# Fitting an antibody Fv to a helical site on a carboxymuconolactone decarboxylase family protein

The site on this target, a carboxymuconolactone decarboxylase family protein from the Terrabacteria group, posed a problem of mixed chemistry. Its helices presented aromatic and small aliphatic side chains close to lysines and acids. An antibody had to cover the nonpolar surface while accommodating charged groups that are costly to strip of water.

Target sequence: MTDKTRSIVTISSLISGGNLEQLDHHLQFAKQNGVTKEEVADIITHLAFYVGWPKAWSAFNKAKDIWK

Starting Fv: VH: QVQLVQSGPEVKKPGASVKVSCKASGYTSTRLFISWVRQAPGQGLEWLGWIDLGDGGANYAQKFQGRVTMTTDTSTSTASMELRSLRSDDTAVYYCARINLNVSLDEDTMDGPHLDPWGQGTLVTVSS VL: DIQMTQSPVSLSASVGDRVTITCRASQSILSALNWYQQKPGRAPKLLIYYTSKLHTGGPSRFSGRGSETEFSLTISSLQPEDFATYYCQQQYDTPATFGQGTKLEIK

Co-folded model of the target and the binder:
């Protein structure tokens, strides 16, 4: 599993569990490991259907600051 | 743009099953989520669940869990909903609708999900 | 489940009137509230999404506002084609739920 793929799995788990305390750190790691702005938007969009709007919206607000 | 065309009306007896199909066209196919909603005569709208046309992942309303199955056929871009153990109060018009969700980091927007377009509806009549 | 309650259930009005329909959520849905218009024998049609965003091609006489639990749809000057049933809908959480509808009739 690549570092990029591990980061995608980690942020998806944190978003799904609502663990916002760790999410900021791991979103930054995901960016460093090559997750693009378009990719993180797609991840959040997909997750919204499975984890619900509130968790996806919280993740979006963190991601927009990191990928600005 | 996106168009949703549903299968024709059905008449069923109590205890039977019905399968309603919804064919999608005019979309780019990376994300196509289809919601199923029904409306009994003279009544409001009731959500049954949704399905991801891309991978077949589905989520059902708890009221219908165990009676509803949603499936996809990606070769024909078709979502289907099967409702089993039909009762007379399942008589309704069944709609499919595309779920839209706009996420843009560049525009700093994440709008709530909404249904557009809708299929034309499929009347299912359950009578003895 | 998040319950959506519309008021009034039905309303009689004349062409040219200003009309407001309200929708209350049983818990906060932030701004994740949609409005649909449905004419008899037809599928519902998206009118407003995300509380206040008018769907492309929709008439500017329709506006939406609100947040959290209290929302409204306003028609500034009724036209003959606006006599229909209006539904609010939340898609904040599963299951997605609709208000019971407000039937707008000619007085």

All structures and binding outcomes described here came from computation, and none was measured. Numbering is sequential along each chain rather than by an antibody scheme. Binder residues are marked VH or VL, and unmarked residues belong to the target. Each trial was built on and compared with the reference, the best design up to that point.

## Trial 1: VH 33 and 109

Mutating VH phenylalanine 33 to valine and VH threonine 109 to asparagine was predicted to be harmless, with no real gain, so the starting design remained the reference. In CDR-H1, the smaller VH Val33 still packed against the target's Phe49, and VH Arg31 joined it there. In CDR-H3, VH 109 only grazed Phe60 with either side chain. The ring at VH 33 seemed dispensable in this setting.

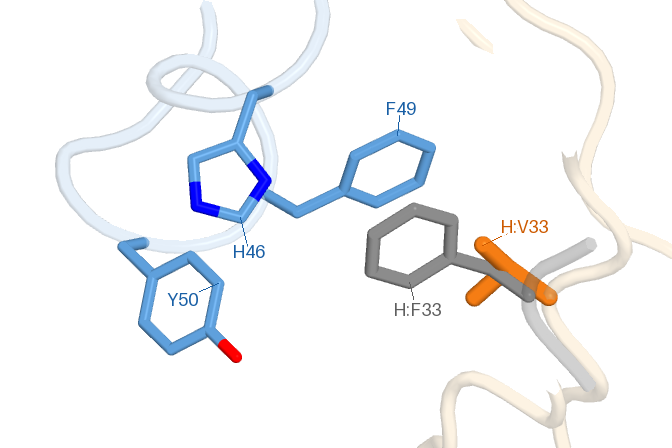
VH phenylalanine 33 to valine beside target His46, Phe49 and Tyr50, with the old side chain gray, the new one orange and the target's residues blue. These views use one predicted model apiece and draw its polar contacts as dashes; the text follows the consensus of the predictions, so the two can differ.

## Trial 2: VH 103 and 105

The mutations VH valine 103 to glycine and VH leucine 105 to glutamate were predicted to be very harmful. In CDR-H3, VH Val103 had covered Ala41, Thr45 and Phe60, while VH Leu105 lay against Lys37, Phe60, Ala63 and Lys64. Neither replacement held a steady contact, the pose shifted, and salt bridges to Lys37 and Lys64 disappeared. Removing one nonpolar side chain and charging the other probably left the loop without its anchor.

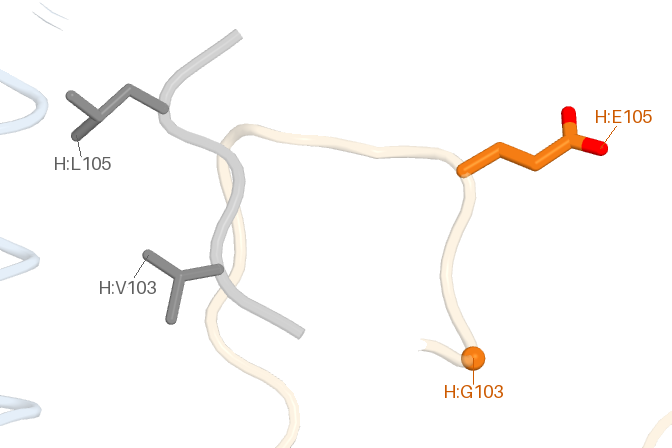
VH valine 103 to glycine and VH leucine 105 to glutamate, with the old binder laid onto the new pose and no target residue near enough to draw.

## Trial 3: VH 110 and VL 30

Changing VH methionine 110 to arginine and VL leucine 30 to isoleucine was predicted to be harmful. The methionine had packed among Ile44, Ala56, Trp57 and Phe60. Arginine kept Trp57 and hydrogen-bonded to Asn61, but brought its positive charge close to Lys64. Because VL 30 stayed on Trp57, lost packing and repulsion at VH 110 were the likelier causes.

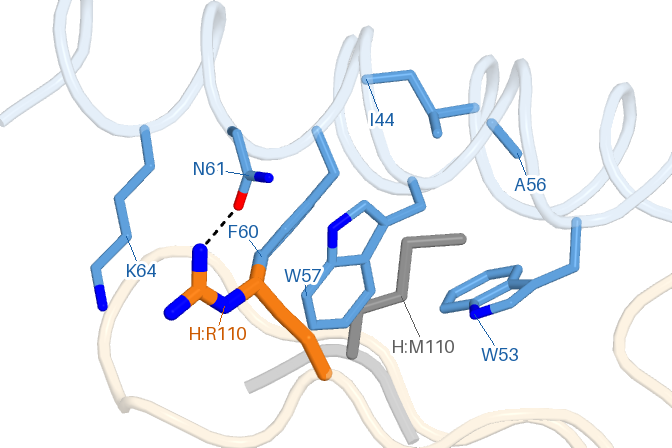
VH methionine 110 to arginine with target Ile44, Ala56, Trp57, Phe60, Asn61 and Lys64.

## Trial 4: VH 55 and 101

Together, VH aspartate 55 to glutamate and VH leucine 101 to isoleucine were predicted to be helpful, and both entered the reference. VH Glu55 in CDR-H2 brushed His46 as well as Tyr50. VH Ile101 in CDR-H3 kept the leucine's contact with Phe49 but gave up Thr45, while VH Phe33 gained Tyr50. The beta-branched isoleucine may have settled the loop against the aromatic surface, though these modest changes did not show which mutation mattered.

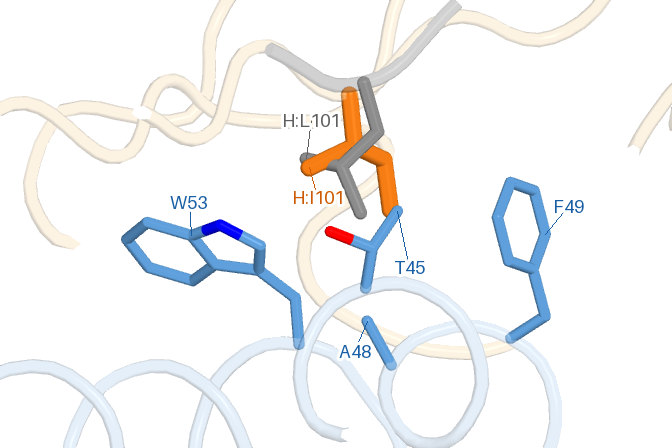
VH leucine 101 to isoleucine with target Thr45, Ala48, Phe49 and Trp53.

## Trial 5: VH 31 and 103

A very harmful effect was predicted for VH arginine 31 to lysine with VH valine 103 to proline. Lysine preserved the arginine's salt bridge to Asp42 but not its packing on Thr45. Proline touched Thr45 and abandoned Ala41 and Phe60, and the salt bridge from VH Asp108 to Lys64 also broke. Like glycine earlier, proline probably could not stand in for valine's branched side chain, and it may also have distorted the loop.

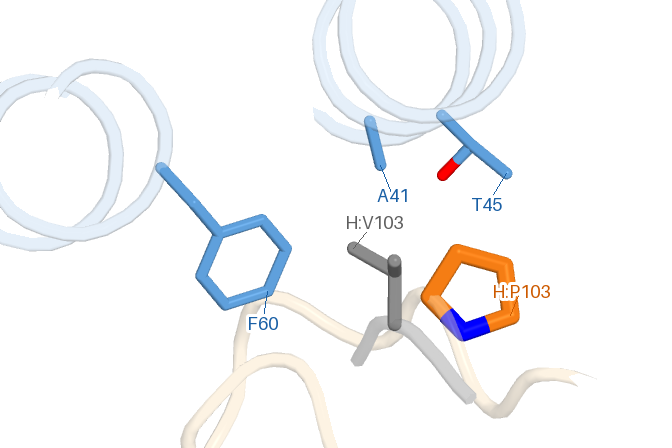
VH valine 103 to proline with target Ala41, Thr45 and Phe60.

## Trial 6: VH 31, 108 and 110

The combination of VH arginine 31 to isoleucine, VH aspartate 108 to asparagine and VH methionine 110 to alanine was predicted to be helpful and became the reference. The salt bridges from VH 31 to Asp42 and from VH 108 to Lys64 were both lost, and VH Ile31 had no steady contact. VH Ala110 packed on Trp53 and Phe60, while VH Val103 reached Ile44, previously covered by the methionine, and VH Leu105 reached Val40. A smaller residue at VH 110 may have let CDR-H3 seat more closely, outweighing ion pairs that water would have weakened anyway.

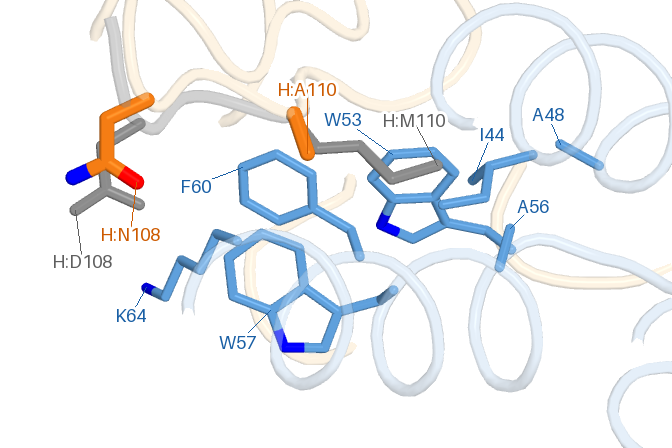
VH methionine 110 to alanine and VH aspartate 108 to asparagine with target Ile44, Trp53, Trp57, Phe60 and Lys64.

## Trial 7: VH 101 and 108

Mutating VH isoleucine 101 to methionine and VH asparagine 108 to glycine was predicted to be harmful. Methionine met the same Thr45, Ala48, Phe49 and Trp53 that isoleucine touched in this reference, and VH 108 still skimmed Phe60 and Lys64. The losses lay elsewhere, as VH Val103 left Ile44 and VH Leu105 left Val40. Both replacements added flexibility, which may have loosened the loop.

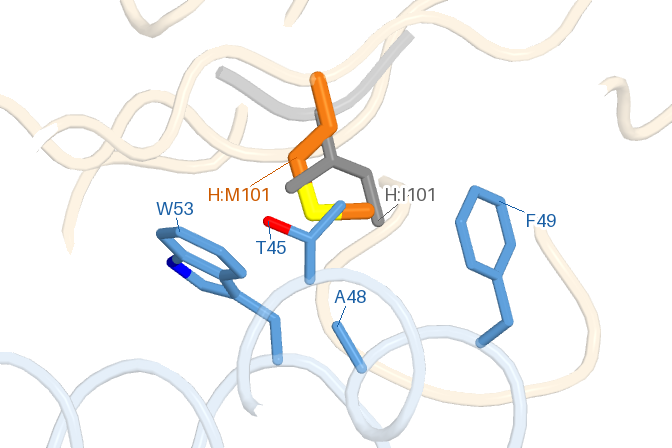
VH isoleucine 101 to methionine with target Thr45, Ala48, Phe49 and Trp53.

## Trial 8: VH 33 and VL 92

VH phenylalanine 33 to leucine, paired with VL tyrosine 92 to proline, was predicted to be very harmful. Leucine held Phe49 but lost Tyr50. In CDR-L3, proline removed the tyrosine's packing on Pro54 and made no stable contact of its own. Since valine had been tolerated at VH 33 in the starting design, suspicion fell more on the proline, which restricts the backbone and lacks an amide hydrogen.

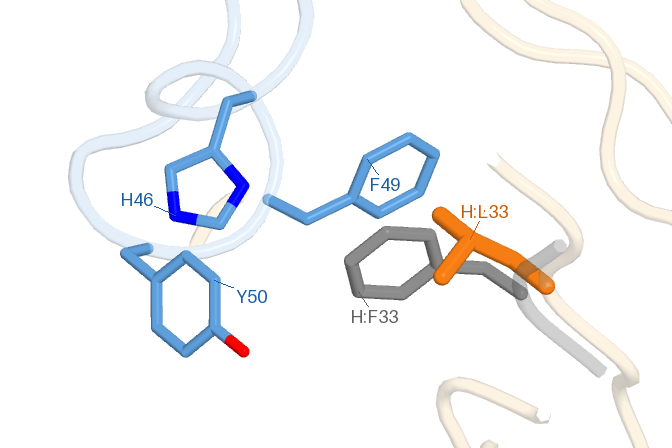
VH phenylalanine 33 to leucine with target His46, Phe49 and Tyr50.

## Trial 9: VH 104 and 105

The pair VH serine 104 to alanine and VH leucine 105 to arginine was predicted to be very harmful. The serine's faint contact with Phe60 vanished. The leucine had nestled among Lys37, Val40, Ala41, Phe60, Ala63, Lys64 and Trp67, whereas arginine lay along Glu38 and Ala41 and formed a salt bridge with Asp42. VH Val103 also lost Ala41 and Ile44. The new ion pair apparently could not repay the vacated hydrophobic pocket.

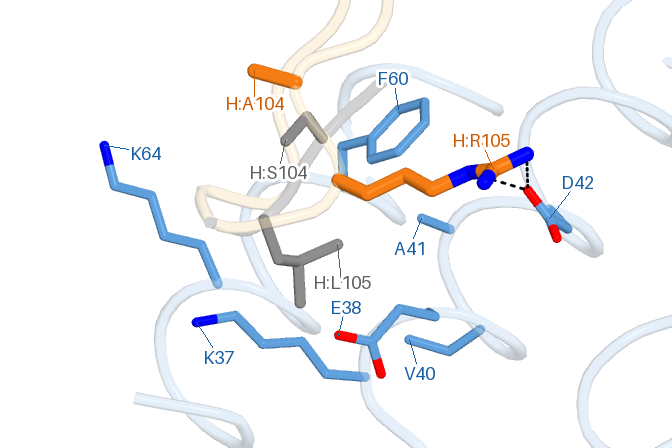
VH leucine 105 to arginine and VH serine 104 to alanine with target Lys37, Glu38, Val40, Ala41, Asp42, Phe60 and Lys64.

## Trial 10: VH 33 and 110

Changing VH phenylalanine 33 to tyrosine and VH alanine 110 to glutamate was predicted to be very harmful. Tyrosine stayed on Phe49 and exchanged packing on Tyr50 for a hydrogen bond to His46. Glutamate lost the alanine's hold on Trp53 and Phe60, and VH Ile101 came off Thr45 and Phe49. Taken with the earlier arginine, this suggested that the aromatic surface facing VH 110 disfavored either charge, although the tyrosine may have contributed.

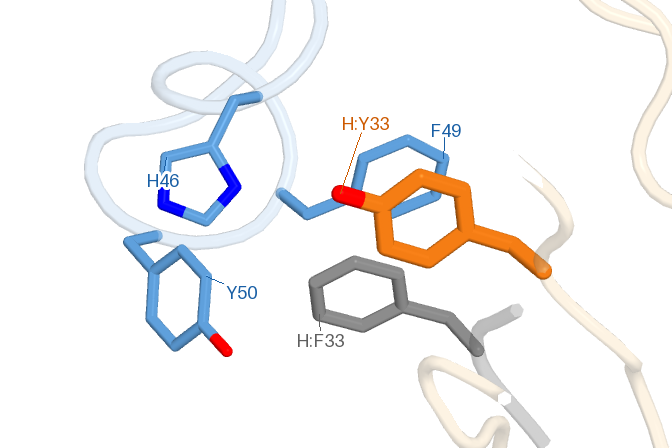
VH phenylalanine 33 to tyrosine with target His46, Phe49 and Tyr50.

## Trial 11: VH 105 and 113 and VL 50

The mutations VH leucine 105 to methionine, VH proline 113 to leucine and VL tyrosine 50 to tryptophan were predicted to be harmful. Methionine retained the leucine's contacts except Trp67. VH Leu113 spread from Trp53 onto Ala48, Phe49 and Gly52. In CDR-L2, tryptophan added Pro54 but lost the tyrosine's hydrogen bond to Trp53. Broader contact was not enough, perhaps because that bond and the proline's rigidity were worth more.

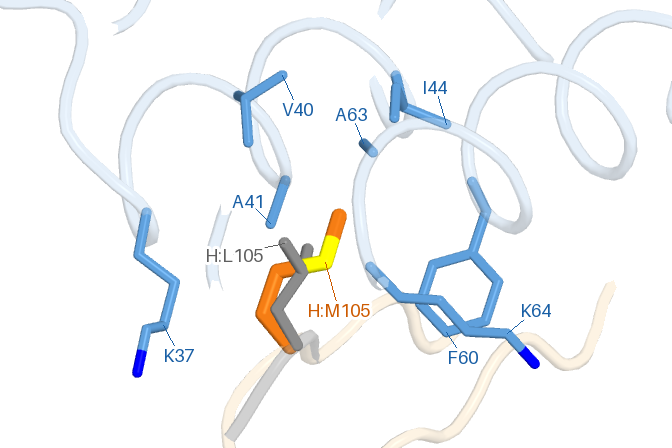
VH leucine 105 to methionine with target Lys37, Val40, Ala41, Phe60, Ala63 and Lys64.

## Trial 12: VH 105 and 112

VH leucine 105 to threonine with VH glycine 112 to arginine was predicted to be very harmful. The complex could not be placed reliably, so the new contacts were unknown. Threonine was plausibly too short and polar for the leucine's pocket, and arginine may have been too bulky where glycine had just brushed Trp53.

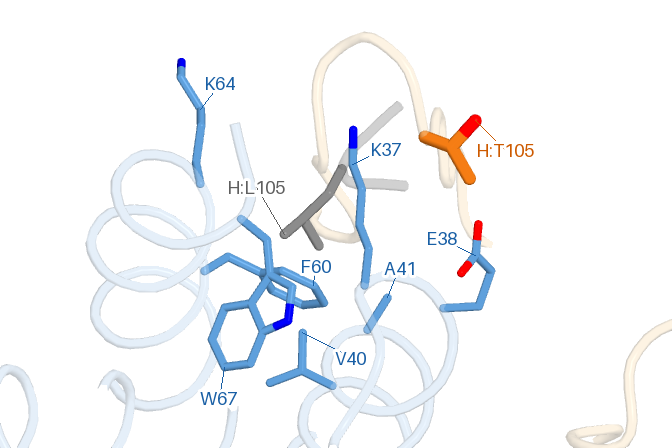
VH leucine 105 to threonine with target Lys37, Val40, Ala41, Phe60, Lys64 and Trp67.

## Trial 13: VH 115 and VL 95

Mutating VH leucine 115 to methionine and VL proline 95 to arginine was predicted to be helpful, and both were carried into the reference. Neither position, in CDR-H3 and CDR-L3 respectively, touched the target steadily before or after. VH Ile31, however, now packed on Asp42, Thr45 and His46. An indirect adjustment of the loops was possible, but the contacts offered no direct explanation.

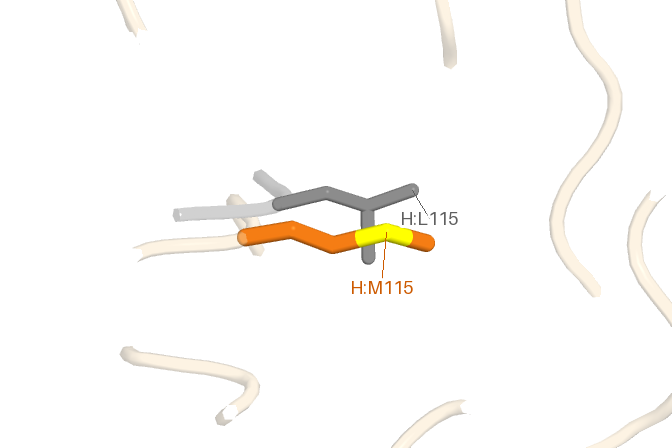
VH leucine 115 to methionine, with no target residue close enough to draw.

## Trial 14: VH 109 and VL 93

The changes VH threonine 109 to isoleucine and VL aspartate 93 to glycine were predicted to be harmless but no better, and the reference stood. VH 109 again only grazed Phe60. VL Gly93 in CDR-L3 brushed Ala48 and Trp53 in addition to Gly52, while VH Leu105 lost Val40. Both mutated positions seemed too peripheral for their side chains to matter much.

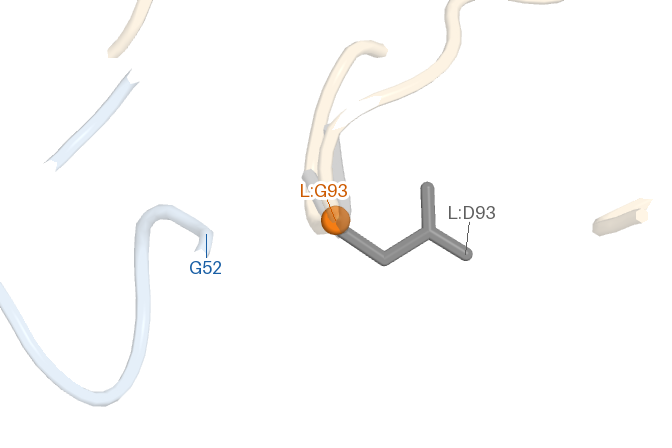
VL aspartate 93 to glycine with target Gly52.

## Trial 15: VH 33 and VL 30 and 92

A harmful effect was predicted for VH phenylalanine 33 to tyrosine, VL leucine 30 to tyrosine and VL tyrosine 92 to glutamine. VH Tyr33 again traded Tyr50 for a hydrogen bond to His46. VH Asp52 lost its bond to Tyr50, and VH Ile31 left Thr45 and His46. VL 30 went from skimming Trp57 to packing on Pro54, and VL Gln92 kept both the packing on Pro54 and a backbone hydrogen bond with Trp53. The losses clustered near VH 33, hinting that its new hydroxyl displaced neighbors.

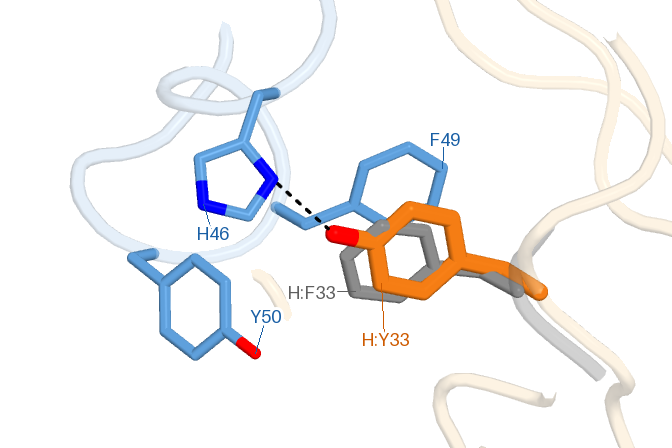
VH phenylalanine 33 to tyrosine with target His46, Phe49 and Tyr50.

## Trial 16: VH 33, 108 and 111

Combining VH phenylalanine 33 to tyrosine, VH asparagine 108 to arginine and VH aspartate 111 to glycine was predicted to be very harmful. Tyrosine made the same exchange, and VH Asp52 again lost Tyr50. VH Arg108 went from the asparagine's light touch to packing on Lys64, bonding to its backbone and pairing with Asp65. VH 111 stayed marginal at Trp53. Meanwhile VH Val103 lost Ile44 and VH Leu105 lost Val40, so the arginine's reach or the glycine's flexibility may have unseated the loop.

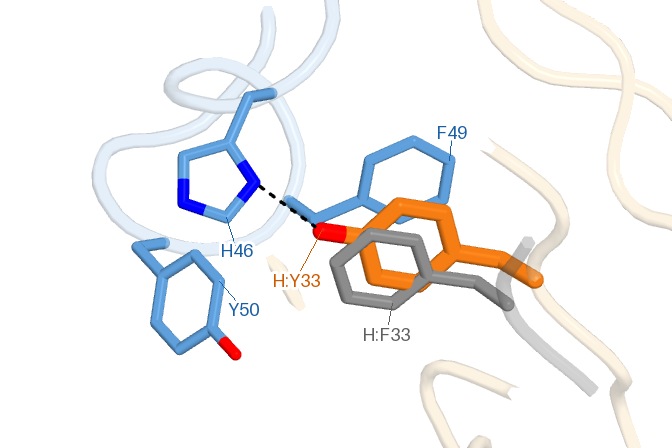
VH phenylalanine 33 to tyrosine with target His46, Phe49 and Tyr50.

## The best design and what the target wanted

The best design came from trial 13 and was predicted to bind far better than the start, with a confidently modelled interface. It carried VH Ile31, Glu55, Ile101, Asn108, Ala110 and Met115, and VL Arg95.

Final Fv: VH: QVQLVQSGPEVKKPGASVKVSCKASGYTSTILFISWVRQAPGQGLEWLGWIDLGEGGANYAQKFQGRVTMTTDTSTSTASMELRSLRSDDTAVYYCARININVSLDENTADGPHMDPWGQGTLVTVSS VL: DIQMTQSPVSLSASVGDRVTITCRASQSILSALNWYQQKPGRAPKLLIYYTSKLHTGGPSRFSGRGSETEFSLTISSLQPEDFATYYCQQQYDTRATFGQGTKLEIK

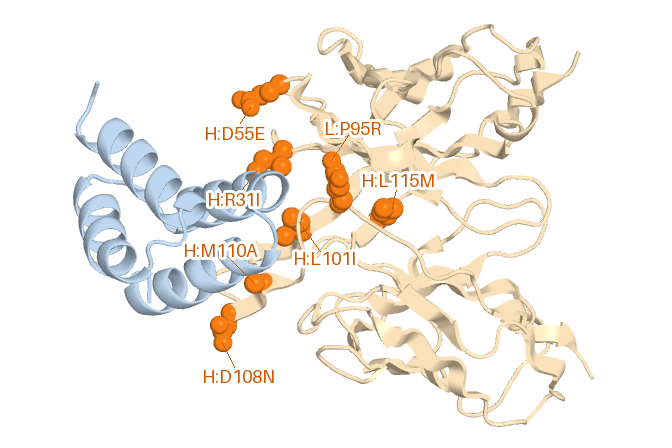
The whole final complex, with the target pale blue, the binder pale orange and the side chains that differ from the start as orange spheres.

The predictions favored nonpolar, well-fitted side chains along CDR-H3: leucine at VH 105 in the pocket lined by Val40, Phe60 and Trp67, valine at VH 103 against Ala41, Ile44 and Phe60, isoleucine at VH 101 on Phe49 and Trp53, and alanine at VH 110 on Trp53 and Phe60. Every mutation came with at least one other, so these preferences remained inferences.

The target's Phe49 and Tyr50 were covered by VH Phe33 and VH Trp50, with VH Ile99 on Phe49 and VH Asp52 hydrogen-bonded to Tyr50. Trp53 was held by VH Pro113, the ring and hydrogen bond of VL Tyr50, and the backbone of VL Tyr92, whose side chain lay on Pro54. VH Asp106 paired with Lys37 at the edge, while VH 109 and VL 93 tolerated change.

The predictions argued against charge at VH 105 or 110, glycine or proline at VH 103, proline at VL 92 and tyrosine at VH 33. Above all, they favored preserving the hydrophobic seating of CDR-H3 over adding salt bridges around it.